# Substitutions in a minibinder against a CheW-like protein

The target was a CheW-like domain-containing protein from Pseudomonadota: MPAPALERIHALELPLHGATLLVPSANVAEVVNVGDFTPVPLAPGWLLGVTPWRTLAVPVVSFEALMGGTVTTPTPSSKVVILYPLPGRRDWEFYGLLTHAEPHPQTVDSALALAATSAELPDTPYVAAGLKLGGRLLVIPDLEALKKAFYP

The starting design was a 64-residue minibinder: HKPNLSIKETISTLMKFEDLAKIEIYKQNGVEELIANGVDVQEAFDIMEAVQAEQMKEHRKKFP

The binder laid its first helix across a largely nonpolar site. In the middle, binder Leu14 and Phe17 met target strand residues including Ile9, Pro24, Ile140 and Pro141. On one side, the binder's opening loop and first helical turns reached the target's Ala113 to Ser118 stretch and Leu131. On the other, the helix passed target Ala26 and Asn27 toward loop residues Tyr84, Pro85 and Phe94. All structures and binding effects described here were computed, and none was measured.

## 1. Q28E

Q28E, late in the binder's first helix, was predicted to be harmful relative to the starting design. Gln28 had rested against target Tyr84, Pro85 and Phe94, whereas glutamate only grazed Phe94. The two side chains are nearly the same shape, so the likely problem was placing a charge, which prefers water, against nonpolar rings.

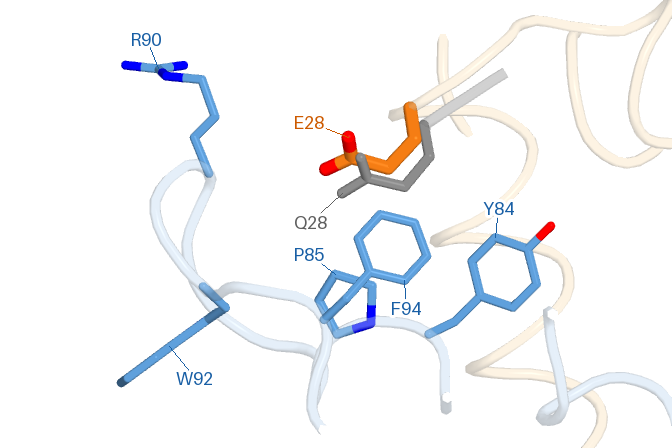
Q28E, with the old side chain in gray, the new one in orange, and target residues including Tyr84, Pro85 and Phe94 in blue. Each close-up shows one of several predicted models, with close polar atoms joined by dashes; the description keeps to bonds found in a majority of the models.

## 2. L14G

The L14G design scored far below the starting design. From the first helix, Leu14 had nestled among target Ile9, Pro24, Val108 and Ile140. With glycine there, the binder could not be placed reliably on the target. Removing the side chain probably left this hydrophobic patch uncovered, and glycine's flexibility may also have loosened the helix.

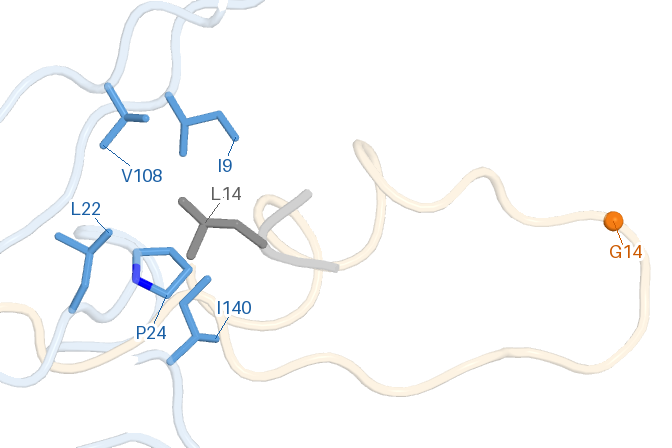
L14G, overlaid on the earlier design's pose, with target Ile9, Pro24, Val108 and Ile140.

## 3. I7Y

At the start of the first helix, I7Y was predicted to be harmful. Ile7 had lain along target Ala113, Leu114 and Ala115. Tyrosine kept Ala113, reached Leu131 and hydrogen-bonded to the target backbone at Asp109 and Ser110, but gave up Leu114 and Ala115. Binder Ile11 also lost target Ser110. The new bonds apparently did not repay a poorer fit against the loop.

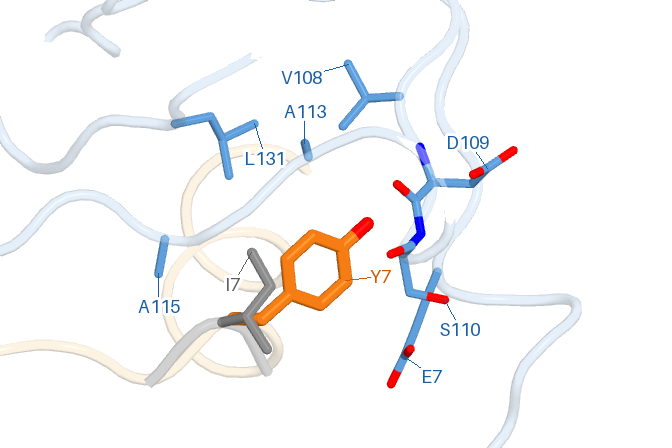
I7Y beside target Asp109, Ser110, Ala113, Ala115 and Leu131.

## 4. I11Q

One helical turn along, I11Q scored far below the starting design. Ile11 had leaned on target Glu7 and Ser110. Glutamine hydrogen-bonded to Ser110 and the Glu7 backbone but no longer packed against Glu7. An amide must give up bonds to water to form such contacts, so they may have been worth less than the nonpolar cover that isoleucine supplied.

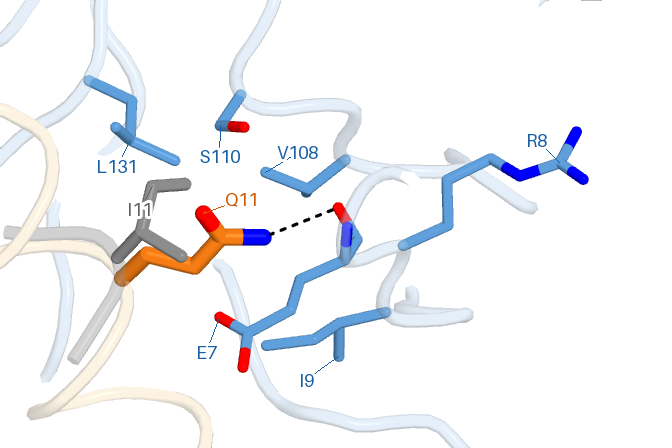
I11Q with target Glu7, Ile9, Val108 and Ser110.

## 5. A21M

The first-helix substitution A21M was predicted to be harmful. Ala21 had sat against Ala26 and Asn27 in a target helix. Methionine kept Ala26 but exchanged Asn27 for Tyr84, while binder Glu24 and Gln28 both lost contact with that tyrosine. The longer side chain seems to have intruded on surface its neighbors already used.

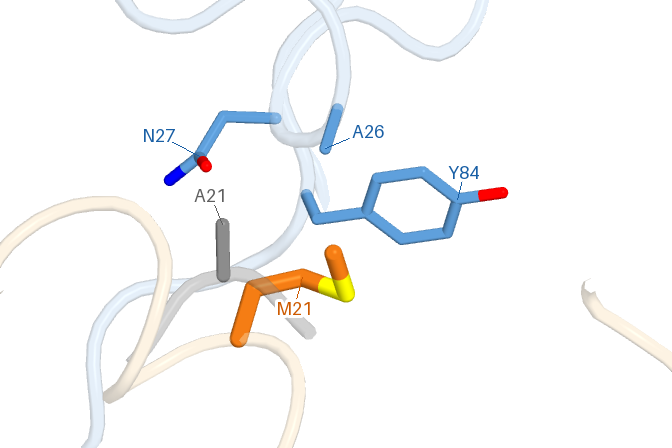
A21M facing target Ala26, Asn27 and Tyr84.

## 6. K2Y

K2Y, in the binder's opening loop, was predicted to be harmless, scoring about level with the starting design. Lys2 had hydrogen-bonded through its backbone to target Ser118 and had also bonded to the backbone of target Val127. Tyrosine instead lay against target Ser118 and Leu121. The exchange of polar contacts for packing appeared roughly even, and the substitution was not kept.

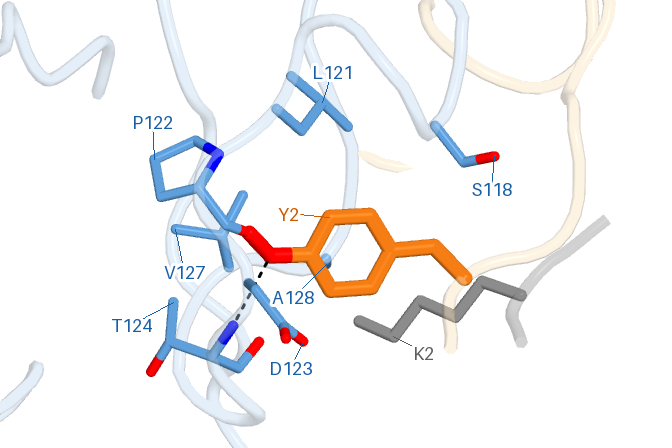
K2Y near target Ser118, Leu121 and Val127.

## 7. I7F

With I7F, the design scored far below the starting design. Phenylalanine retained target Ala113 and Leu114 and added Ser110 and Leu131, but lost Ala115. Binder Ile11 meanwhile came away from target Glu7 and Ser110. Both aromatic substitutions at position 7 thus disturbed Ile11, suggesting that a ring was too bulky here. The greater disturbance may explain why phenylalanine fared worse than tyrosine.

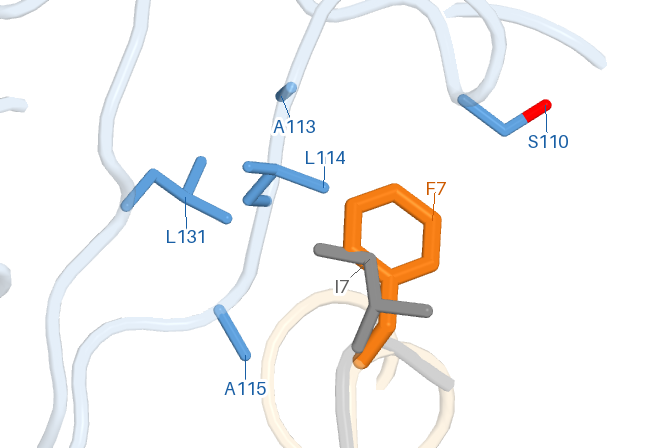
I7F among target Ser110, Ala113, Leu114, Ala115 and Leu131.

## 8. T13I

T13I, in the first helix, was predicted to be helpful. Threonine and isoleucine alike only brushed the target strand residues Ala128, Ala129 and Ile140, so the contacts did not explain the gain. Isoleucine may have suited these nonpolar surroundings better, and it generally favors a helix more than threonine does. This became the best design so far, and T13I was carried forward.

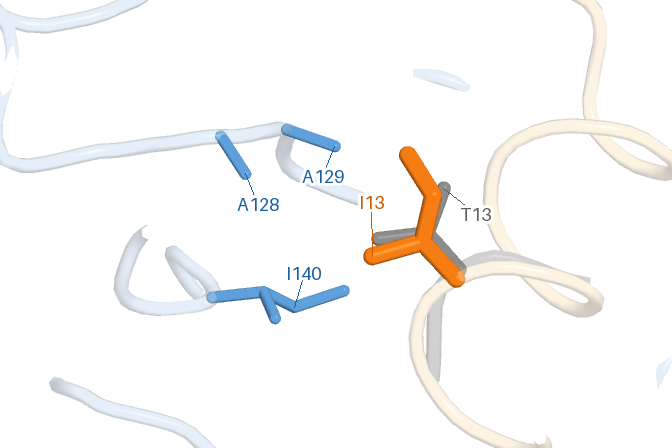
T13I alongside target Ala128, Ala129 and Ile140.

## 9. L14P

L14P was predicted to be very harmful to the best design so far. Leucine had covered target Ile9, Pro24, Val108 and Ile140, and the proline design yielded no trustworthy binding arrangement. Proline lacks both leucine's reach and the backbone hydrogen that a helix needs. As with glycine, lost packing and a weakened helix were both plausible causes.

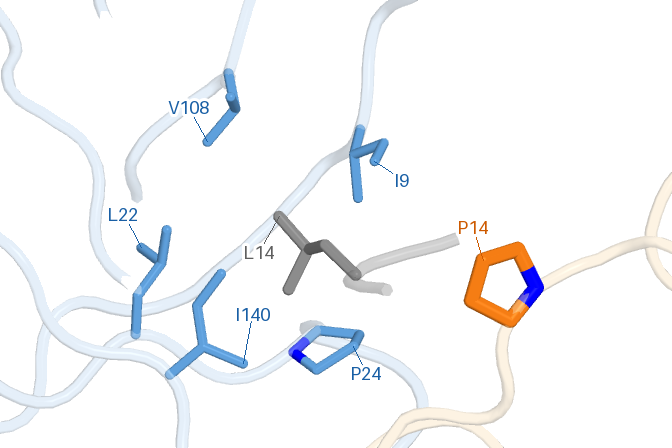
L14P, overlaid on the earlier design's pose, with target Ile9, Pro24, Val108 and Ile140.

## 10. T10V

The T10V design scored about the same as the best design so far. In the first helix, Thr10 had touched target Leu131, and valine added Ala129. Replacing a hydroxyl with a methyl preserves the branched shape, which may be why this strand surface accepted either residue. Threonine stayed.

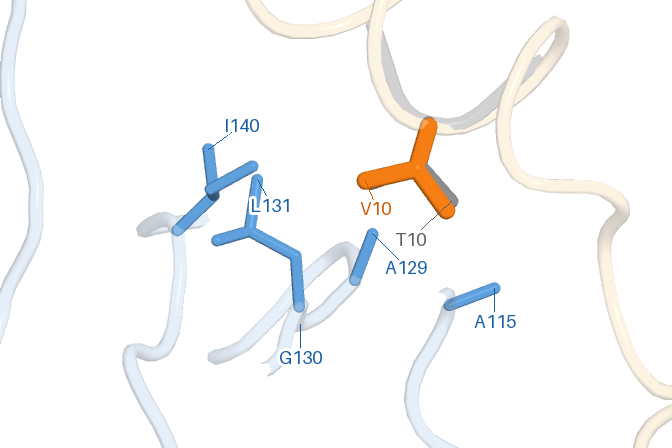
T10V with target Ala129, Gly130 and Leu131.

## 11. N29Y

Near the end of the first helix, N29Y scored below the best design so far. Asn29 had hydrogen-bonded to target Tyr84, whereas tyrosine packed against Tyr84 and Phe94. Nearby contacts shifted too: binder Glu33 bonded to Tyr84, and binder Lys22 replaced Ala21 and Ile25 against target Ala26. Accommodating the ring may have cost more than its packing returned.

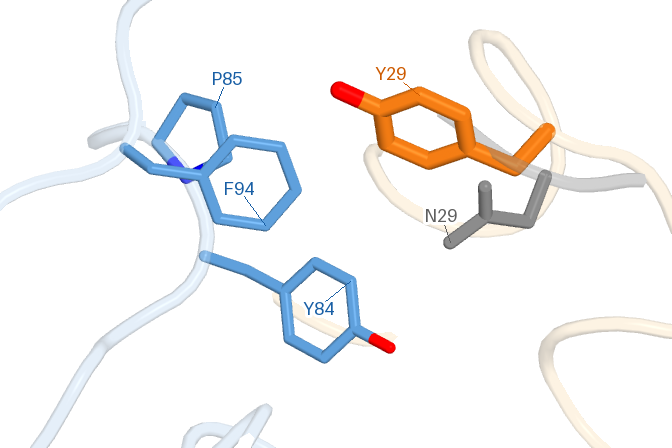
N29Y beside target Tyr84, Pro85 and Phe94.

## 12. Q28A

Shortening a side chain through Q28A was predicted to be harmful. Glutamine had covered target Tyr84, Pro85 and Phe94, but alanine scarcely reached the two aromatic rings. Read together with Q28E, this suggested that the patch preferred a side chain that was both long enough and uncharged.

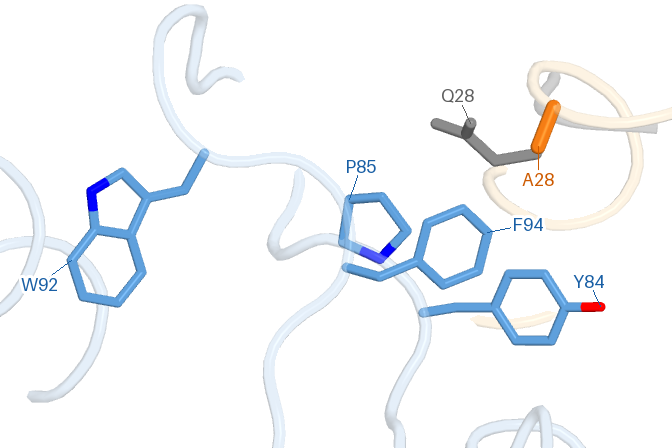
Q28A with target Tyr84, Pro85, Trp92 and Phe94.

## 13. M15Y

The first-helix substitution M15Y scored below the best design so far. Met15 had lain against target Glu7 and Ile9. Tyrosine kept Ile9 and hydrogen-bonded to the backbone of target Arg8, but both it and binder Ile11 were left without packing against Glu7. Flexible methionine probably followed this edge of the site better than a rigid ring could.

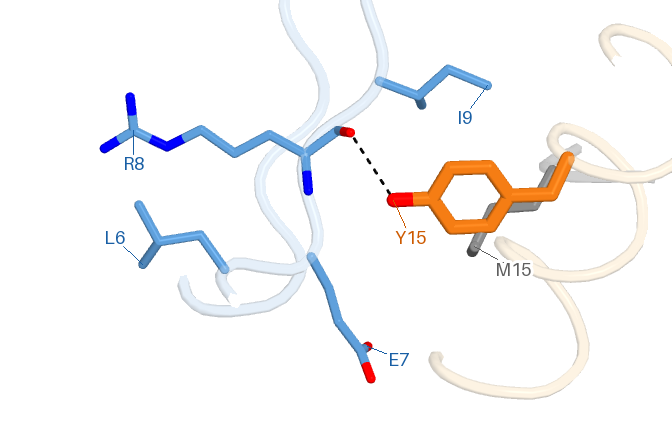
M15Y next to target Leu6, Glu7, Arg8 and Ile9.

## 14. K27Y

K27Y, late in the first helix, scored far above the best design so far. Lys27 had made no lasting target contact, and tyrosine only skimmed Arg90 in a target loop. Elsewhere, binder Lys16 gained a salt bridge to target Glu144. Binder Phe17 traded packing against target Val23 and Asn27 for Ile140, and its backbone hydrogen-bonded to Asn27. Binder Leu14 lost target Val108.

The light direct contact hardly explained so large a gain. Removing a positive charge near Arg90 may have helped, as may a subtle resettling of the helix. With both T13I and K27Y carried forward, this became the best design so far.

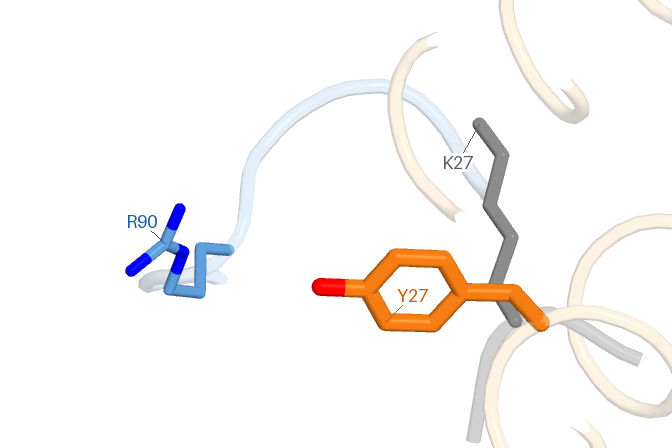
K27Y and target Arg90.

## 15. S6V

S6V, in the loop just before the first helix, was predicted to be harmless but brought no gain. Serine and valine each made only glancing contact with target Ala115, although binder Ile11 picked up packing against target Ser110. Position 6 was probably too peripheral for its polarity to matter much, and serine was retained.

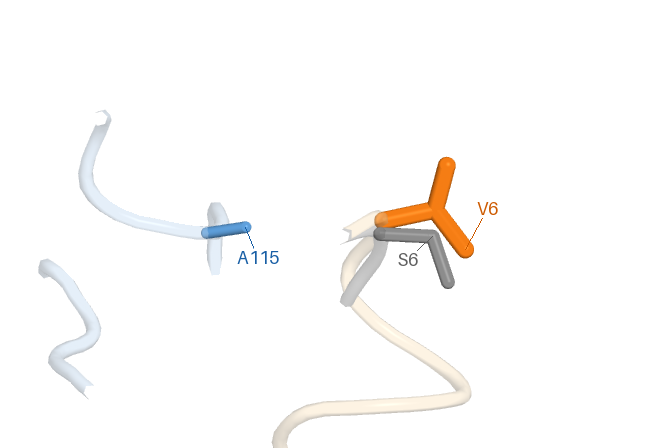
S6V near target Ala115.

## 16. F45K

In the binder's second helix, F45K scored about level with the best design so far. Phe45 had rested against target Arg90, while lysine found no stable partner on the target. Aromatic rings can pair favorably with arginine, but this pairing apparently contributed little. The substitution was not carried forward.

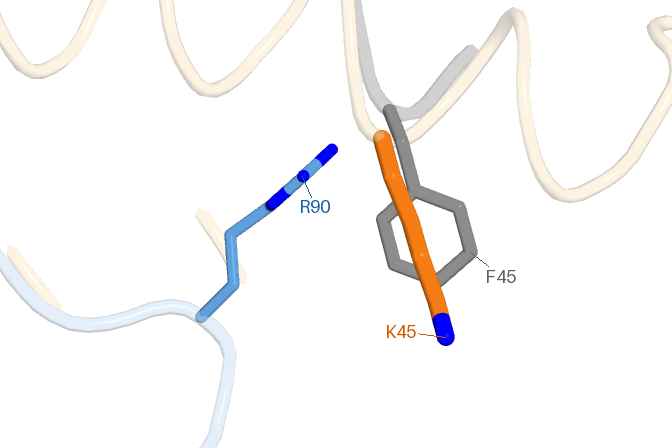
F45K with target Arg90.

## 17. E49D

E49D, also in the second helix, was predicted to be harmless, leaving the score essentially unchanged. Glutamate and aspartate each formed a salt bridge with target Arg90, whose long, flexible side chain could presumably accommodate the shorter acid. Glutamate remained in place.

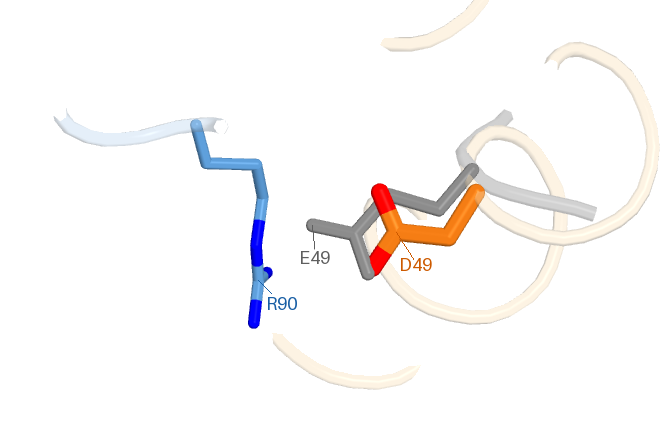
E49D facing target Arg90.

## The final design

The best design overall was design 14, which combined T13I with K27Y, scored far above the starting design and had a confidently predicted interface.

Its sequence was: HKPNLSIKETISILMKFEDLAKIEIYYQNGVEELIANGVDVQEAFDIMEAVQAEQMKEHRKKFP

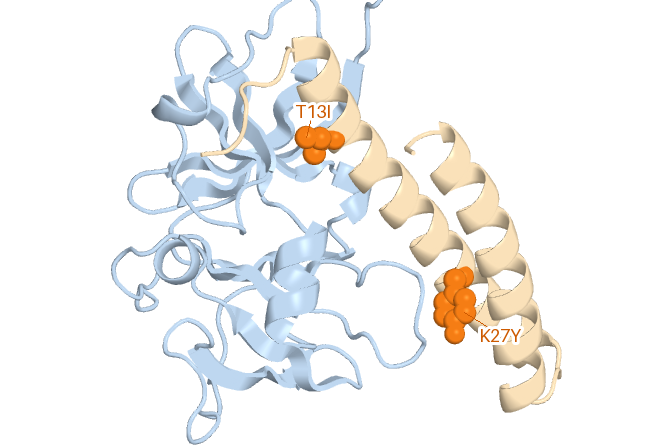
The whole final complex, with the target in pale blue, the binder in pale orange, and the substituted side chains Ile13 and Tyr27 as orange spheres.

## What this target wanted from a binder

The predictions favored an intact helix presenting aliphatic side chains to the target's strands and neighboring loops. Binder Leu14 was central, covering target Ile9, Pro24 and Ile140. Around it, isoleucine was preferred to aromatic rings at binder position 7 and to glutamine at 11, and methionine to tyrosine at 15. Further along, the predictions favored a small Ala21, a long, neutral Gln28 by target Phe94, and a compact, polar Asn29. Binder Phe17 also packed broadly, though it was never varied.

The predicted gains came at binder positions with little direct contact: nonpolar isoleucine at 13, and tyrosine in place of lysine at 27, near target Arg90. Binder positions 2, 6, 10, 45 and 49 each tolerated the one alternative tried.

The predictions argued against glycine or proline at binder position 14, an acidic or very short side chain at 28, and extra bulk at 7, 15, 21 or 29. They also disfavored giving up nonpolar packing for new hydrogen bonds at binder positions 7, 11 and 15.